Mutations in a minibinder against a Sebaldella barstar domain-containing protein

The target was a barstar (barnase inhibitor) domain-containing protein from Sebaldella.

Target sequence: MKILSYKPREEKYGFILFSAKFGDRWDSIKEEDHIFIYSSDFEHITESVKSIYPFADPETKEIQEFFDACGMNCIPAVEWSKILIDLYKKEYKDIYLQRFIENFCNWIMDKKSDSDEIMIWGTL

Starting minibinder: SSLSPGERIAEQQRLEREIAEKLKGKSIDELKEAIAEIKAEGPGEDEQEYALRLKEAYKALRKLTGKGKALQAEFDEIIAELRQ

Folding the sequences together gives this model.
Amino acid sequence: MKILSYKPREEKYGFILFSAKFGDRWDSIKEEDHIFIYSSDFEHITESVKSIYPFADPETKEIQEFFDACGMNCIPAVEWSKILIDLYKKEYKDIYLQRFIENFCNWIMDKKSDSDEIMIWGTL
Amino acid sequence: SSLSPGERIAEQQRLEREIAEKLKGKSIDELKEAIAEIKAEGPGEDEQEYALRLKEAYKALRKLTGKGKALQAEFDEIIAELRQ
């Protein structure tokens, strides 16, 4: 599992992201298809993720009201496009933070081009 | 045990369903009492179970009261403290 970091340090909790197509089984997803981000580094992404809520799940039509920091968040590719736009609007004066955000956005763009969703799972 | 990410996700979803079933049919007052009891017990050694119990109780309370934004903010604050 690849760790994407702004400040290299180990923390107990974080977020696992992986891509999937509708109908995929998540318990068999390959390790090379995940990234992990420690909680403190993910704080730089959280606001942009929260900005797309609420949205309707395209499969179930169920309204996803809130981001779940301790569970599974199934975010379709079209909503990721909005998150990326929001992240690109911000200015990052810290070059290491800028690189972290760029690396994250590049990974998202790569995965969303060949998937229906990219999940965010908040671990505890 | 050493579970894969996919196995950990499946296990958490099973726990969430189990907790939600135990909360089924509770009134607004009973859910408020459940939340207060969970908070009074604190996280102990199983922070995941603590967070999931609170999550499901807050979710049920949001559905009954319509105070989604305020209740979610309360829950988010608790989770932020656990993650620090």

All structures and outcomes here were computed predictions, judged at the binding interface, and none was measured.

Trial 1. The prediction was that Q48L strengthened binding. Q48, in the binder's third helix, had packed against L124, the target's last residue, and leucine kept that contact. Exchanging a polar amide for a hydrocarbon side chain probably gave the target's leucine a better-matched partner. Elsewhere, binder R83 gained a hydrogen bond to the backbone of target G14. The variant became the working design.

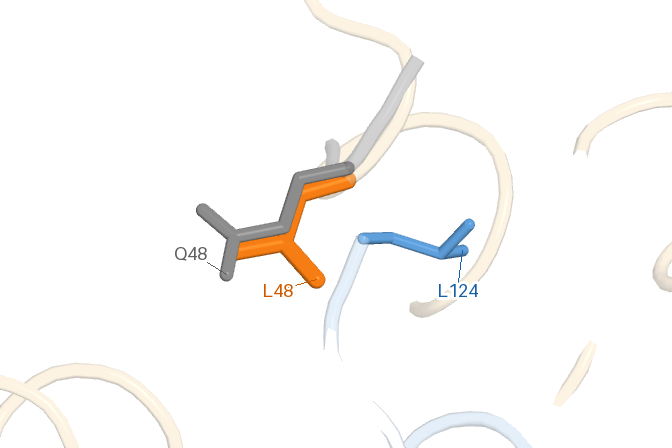
Q48L beside target L124, with the old side chain in gray, the new one in orange and target residues in blue. Throughout, dashed lines are the polar contacts of just the one model drawn; a bond that most other predictions lack is treated as absent in the text.

Trial 2. Variant E16T+Q72E gave a large predicted loss of affinity. In the working design, E16 in the binder's first helix sat near the like charge of target D68, and Q72 in its fourth helix packed on target F66. The variant could not be placed on the target with confidence, so its contacts offered no explanation. Removing a repulsion might have been expected to help, but threonine is a poor helix former, and the new glutamate added charge to a position that had faced an aromatic ring. Either mutation could have been responsible, and neither was kept.

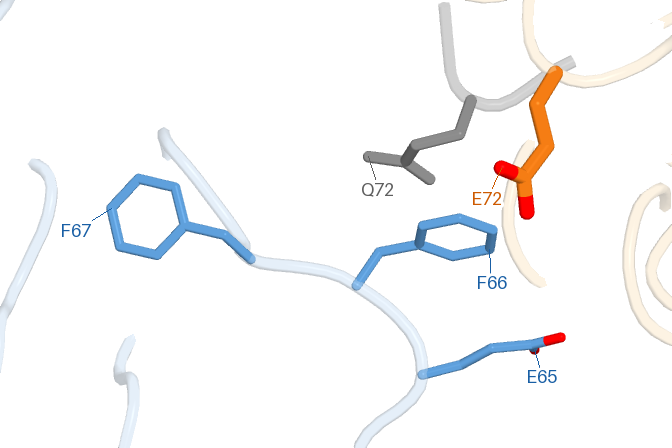
Q72E with target E65, F66 and F67, shown with the variant laid onto the earlier design's pose.

Trial 3. With P5I+I79V, the binder was predicted to bind better. P5, at the start of the binder's first helix, had only grazed target W121 in the working design, whereas isoleucine packed against target M1, H34 and W121. In the fourth helix, the smaller V79 touched target A69 and C70 just as isoleucine had. The added hydrophobic packing at position 5 was a plausible source of the gain, but neither mutation was tested alone. Both joined Q48L in the working design.

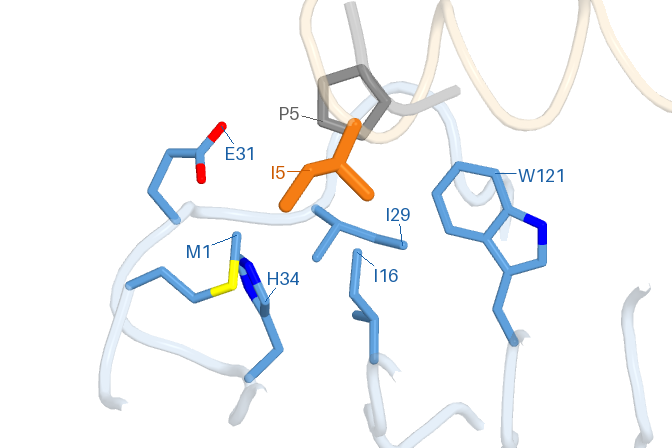
P5I with target M1, I16, I29, E31, H34 and W121.

Trial 4. When R62W was introduced into the working design, predicted binding weakened. R62, in the binder's third helix, had packed on target F66, but tryptophan hardly reached it. Binder K69 also lost F66, binder K55 stopped packing on target C70, and binder E47 lost its hydrogen bond to target Y13. A long, flexible arginine can lie along an aromatic ring, and the rigid indole apparently could not take up the same position. The mutation was dropped.

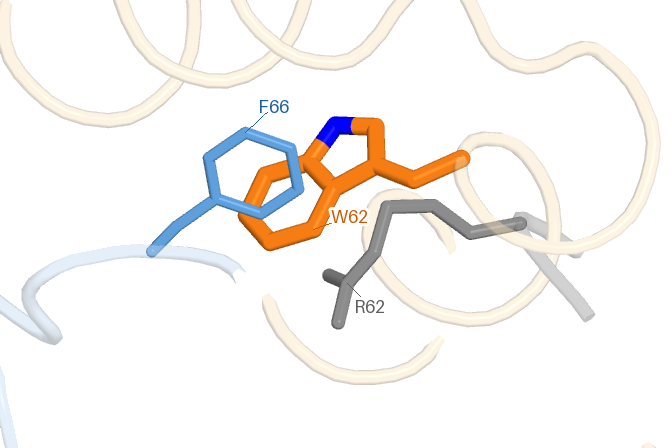
R62W next to target F66.

Trial 5. The expectation for I9V was essentially unchanged binding. I9, in the binder's first helix, had packed into a hydrophobic patch formed by target F18, W26, M72 and W121. The shorter valine kept all of these except F18, which binder I5 picked up, while binder V79 lost its contact with target C70. The patch seemed to tolerate a slightly smaller nonpolar residue, perhaps because a neighbor covered the gap. The working design retained I9.

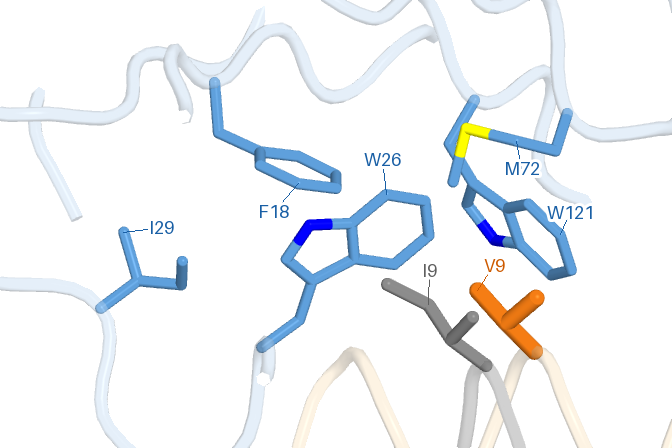
I9V among target F18, W26, I29, M72 and W121.

Trial 6. Variant K69E came out at about parity in predicted affinity. Position 69, in the binder's fourth helix, packed on target F66 as either lysine or glutamate. Since reversing the charge made little difference, the contact probably relied on the hydrocarbon portion of the side chain. The mutation was not carried forward.

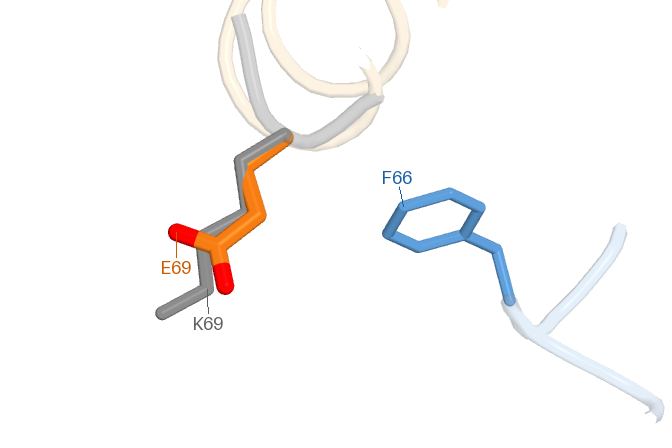
K69E beside target F66.

Trial 7. With Q13E+K69E, the binder was expected to bind about equally well. Q13, in the binder's first helix, had brushed target W26 and M72, and glutamate brushed only W26. Binder E69 again packed on target F66. As K69E alone had been neutral, Q13E appeared to matter little too, consistent with its place at the rim of the interface. Neither was kept.

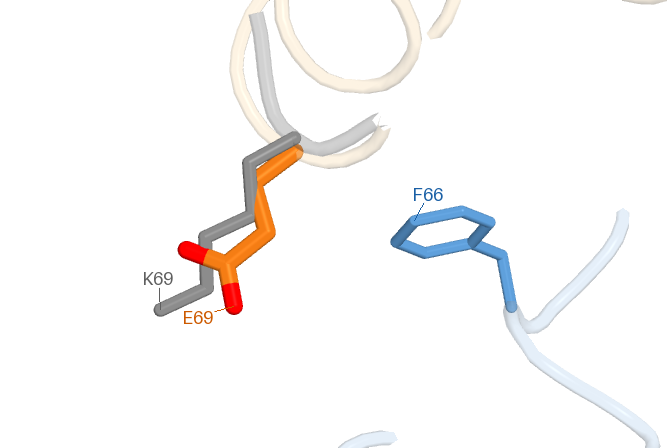
K69E, from the Q13E+K69E variant, beside target F66.

Trial 8. When I9Q+A51F was introduced, modelled binding became far weaker. Glutamine at binder position 9 still touched target M72 and W121 but lost F18 and W26. In the third helix, A51 had only skimmed target C70 and L124, and phenylalanine packed on both. Around it, however, binder K55 lost its packing on target C70, V79 lost target A69, and L82 lost target L124. The polar amide may have suited the hydrophobic patch poorly, or the large ring may have crowded out its neighbors, and the trial could not separate these effects. Both mutations were discarded.

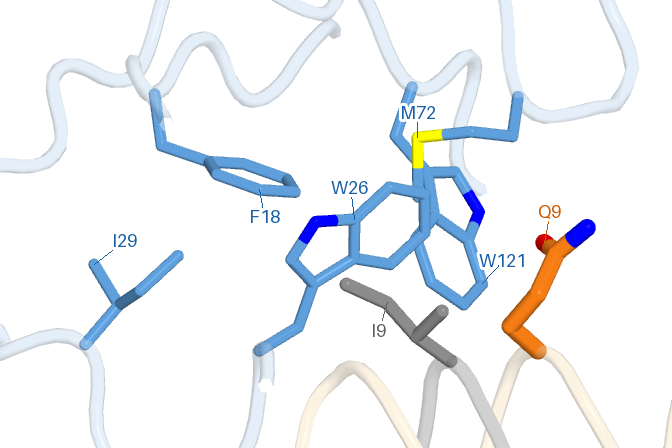
I9Q among target F18, W26, I29, M72 and W121.

Trial 9. The prediction was that K55I greatly weakened binding. K55, in the binder's third helix, had packed on target D68 and C70, formed a salt bridge with D68 and donated a hydrogen bond to the C70 backbone. Isoleucine kept only the packing on C70. Binder K59 took up a salt bridge with D68, and binder Q13 and Q72 gained packing on target W26 and K50, respectively, but this did not compensate. The binder's I5, E47 and K69 also lost their respective interactions with target W121, Y13 and F66. The lysine's amino group seemed to anchor this target loop in a way that a nearby charge could not. K55 stayed.

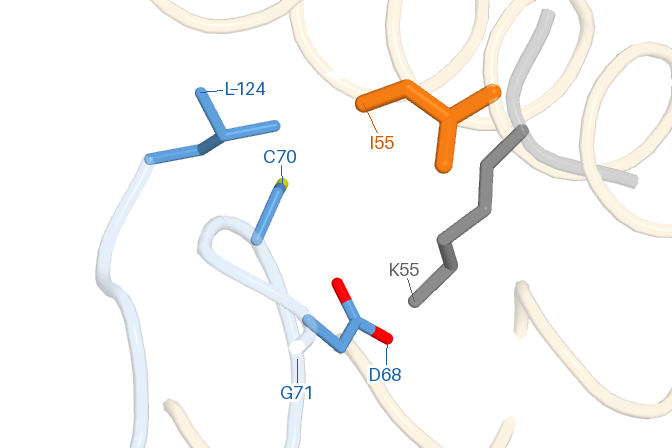
K55I with target D68, C70, G71 and L124.

Trial 10. Variant R83T showed a predicted drop in affinity. R83, near the end of the binder's fourth helix, had packed on target Y13, F15, S39 and L124, and had hydrogen-bonded to S39 and to the backbones of G14, A69 and T123. Threonine retained only packing on Y13 and S39, and binder V79 lost target A69 and C70. Arginine's reach and its guanidinium group, which donates hydrogen bonds in several directions, probably explained why a short polar residue could not stand in. The mutation was not kept.

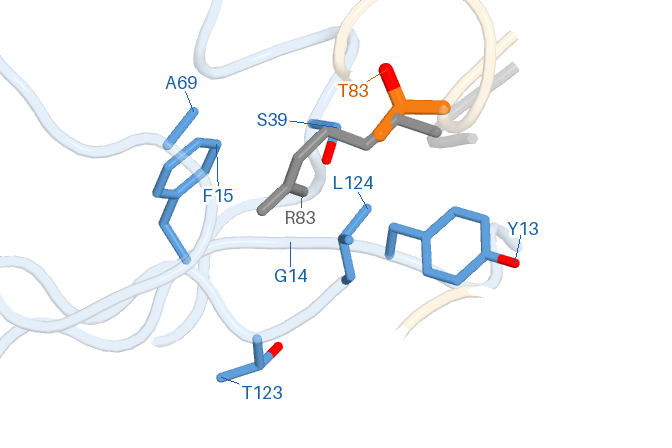
R83T with target Y13, G14, F15, S39, A69, T123 and L124.

Trial 11. With G6K, the binder was predicted to bind worse. G6, in the binder's first helix, had lain at the edge of contact with target W26 and D27. The lysine packed on target I29 and made a backbone hydrogen bond with target E31, and binder R83 gained a hydrogen bond to the backbone of target L124. Against this, binder I5 lost target W121, L48 lost its packing on L124, and V79 lost target A69. The new contacts may have come at the price of a slightly poorer fit across the established hydrophobic ones. The working design kept G6.

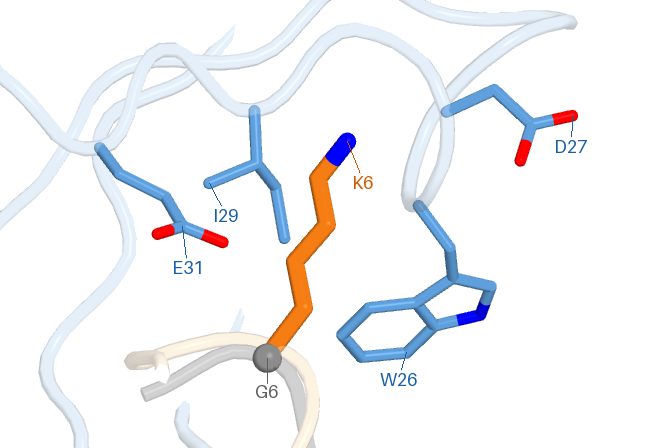
G6K near target W26, D27, I29 and E31.

Trial 12. When E16Q+K55P was introduced, computed binding fell sharply. Binder Q16 no longer carried a like charge near target D68, and it hydrogen-bonded to the backbone of target C70. Binder P55 packed on C70 but lost the lysine's salt bridge and hydrogen bond, and proline probably strained the third helix. Binder E56 now lay near the like charge of D68. Binder Q12 traded its hydrogen bond with target W121 for one with the target G122 backbone, and the interactions of binder I5 with W121 and E47 with target Y13 disappeared. Given trial 9, losing K55 was the likely cause, and any benefit of E16Q remained unknown. Neither mutation was retained.

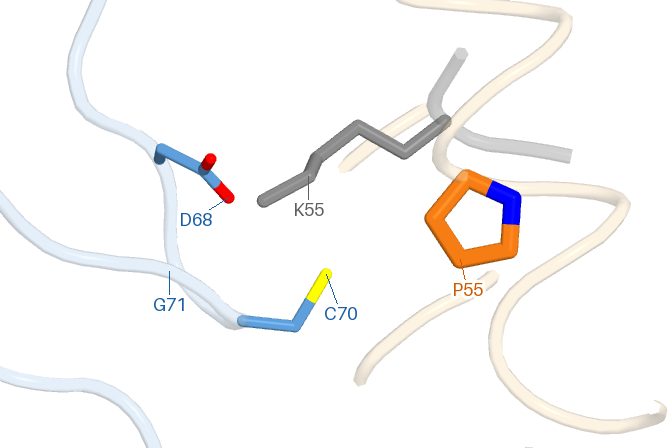
K55P with target D68, C70 and G71.

Trial 13. The expectation was that I5F left binding about the same. Binder I5 had packed on target M1, H34 and W121. Phenylalanine kept H34 and W121, gave up M1, and reached target I16, F18 and E31, while binder V79 lost target C70. This site apparently accepted either an aliphatic or an aromatic side chain, with no clear reward for wider contact. I5 stayed in the working design.

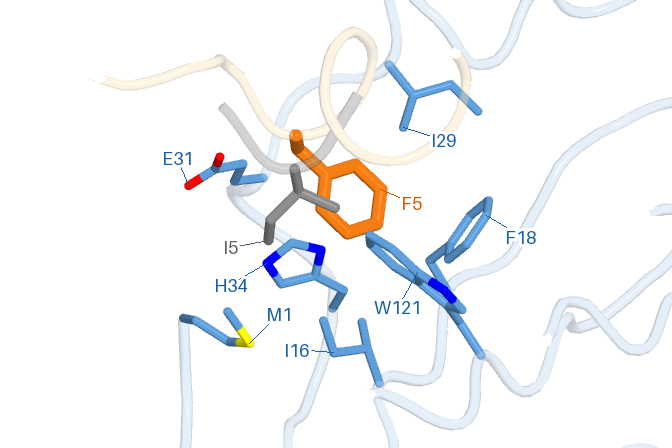
I5F with target M1, I16, F18, I29, E31, H34 and W121.

Trial 14. Variant L48I gave a predicted loss of affinity. Isoleucine at binder position 48 still packed on target L124, but binder I5 lost target W121, and V79 lost target A69 and C70. The local contact alone did not explain the result. Since glutamine had also done worse than leucine, the site seemed to need the right shape as well as a nonpolar surface, and isoleucine's branch close to the backbone may have altered how the helices sat. L48 was retained.

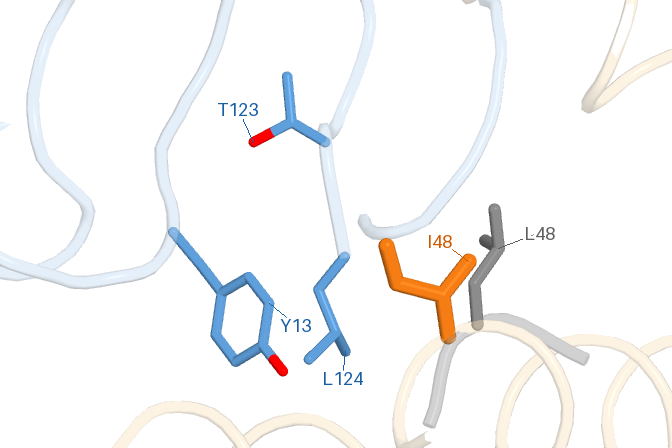
L48I with target Y13, T123 and L124.

Trial 15. With G6M, the binder was predicted to bind about as well as before. Methionine at binder position 6 packed on target W26 and I29, where glycine had made only marginal contact with W26 and D27. The losses elsewhere that had accompanied lysine did not recur. There was apparently room for a long side chain, and an uncharged one may have suited these hydrophobic neighbors better, but filling the space brought no clear gain. The mutation was not adopted.

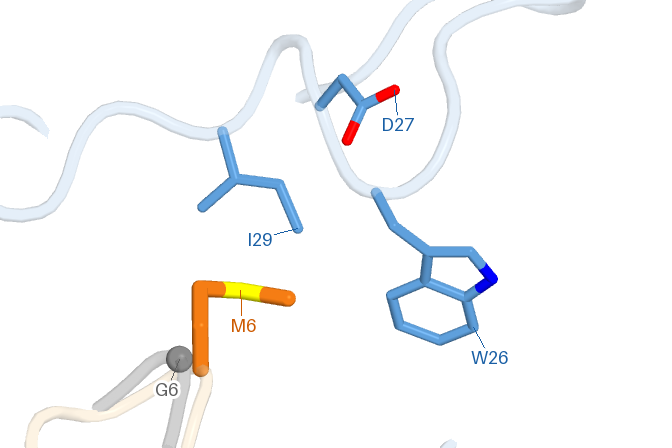
G6M near target W26, D27 and I29.

Trial 16. When R62P was introduced, predicted binding was much weaker. Proline gave up the packing of binder R62 on target F66 and made no consistent target contact, and the binder shifted on the target. Binder I5 lost target H34, K69 lost F66, and R83 lost its hydrogen bond to the target G14 backbone. Both replacements at position 62 had thus loosened the hold on F66. Proline, which lacks the backbone NH needed within a helix, probably also distorted the third helix, which would account for the larger penalty. It was discarded.

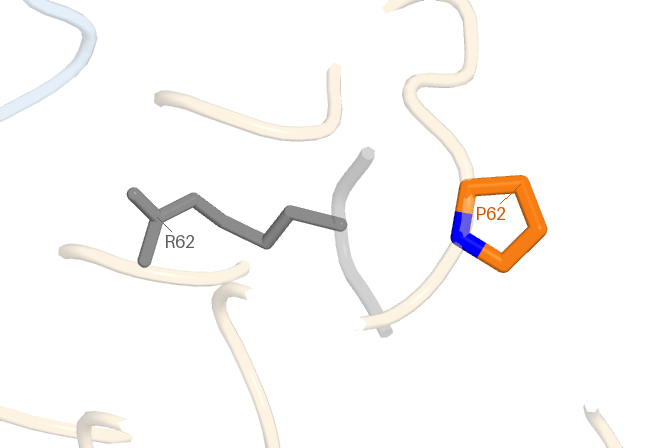
R62P, shown with the old binder laid onto the new pose and no target residue close enough to be drawn.

Trial 17. The prediction was that K55M+L82W severely weakened binding. Binder M55 packed on target C70 and L124 but could form neither the salt bridge to D68 nor the hydrogen bond to the C70 backbone. W82, in the binder's fourth helix, packed on target L124 as leucine had. Binder K59 again paired with D68, L52 reached L124, and Q72 hydrogen-bonded to the backbone of target F67. In the first helix, however, binder I5 and Q12 lost their interactions with target W121, and I9 lost target W26. The result fitted a need for lysine's charged tip at position 55, although the bulk of W82 may have contributed. Neither mutation was kept.

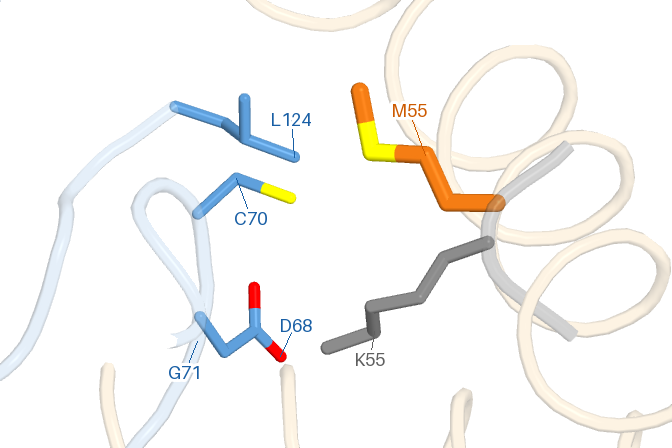
K55M with target D68, C70, G71 and L124.

The best design overall was the one from trial 3, carrying P5I+Q48L+I79V. It was predicted to bind better than the starting design, and its interface was modelled with confidence.

Final minibinder: SSLSIGERIAEQQRLEREIAEKLKGKSIDELKEAIAEIKAEGPGEDELEYALRLKEAYKALRKLTGKGKALQAEFDEIVAELRQ

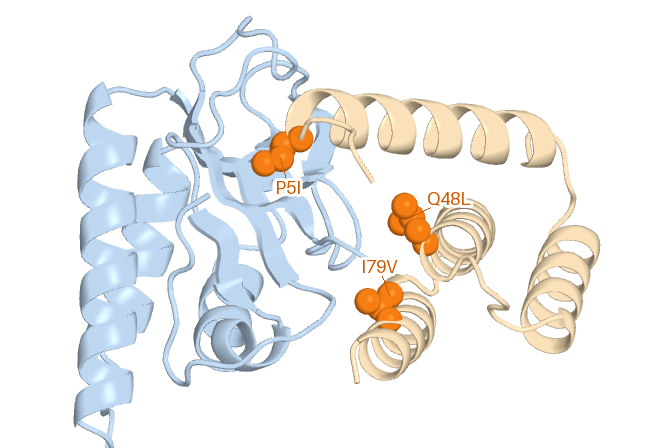
The whole final complex, with the target in pale blue, the binder in pale orange and the side chains that differ from the start as orange spheres.

For this target, the predictions favored long, positively charged side chains at key binder positions. K55 paired with target D68 and hydrogen-bonded to the C70 backbone, and every variant without it did far worse. R83 tied together target S39 and the backbones of G14, A69 and T123, while R62 lay against target F66.

They also favored well-fitted hydrophobic packing. Binder position 48 did best with leucine against target L124. On the patch around target W121, isoleucine or phenylalanine served at binder position 5, and isoleucine or valine at position 9. Valine sufficed at binder position 79, against target A69 and C70. The binder's hydrogen bonds from Q12 to target W121 and C70 and from E47 to target Y13, and its salt bridge from D76 to target K50, completed the modelled interface but were not tested by mutation. Binder positions 13 and 69 tolerated glutamate.

The predictions argued against removing the charge at binder position 55, shortening R83, placing proline within the third helix, and using tryptophan at 62, isoleucine at 48 or lysine at 6. E16T+Q72E and I9Q+A51F were disfavored as pairs, with the individual causes unresolved. Additional contacts did not by themselves improve predicted binding, and they often came with the loss of existing ones.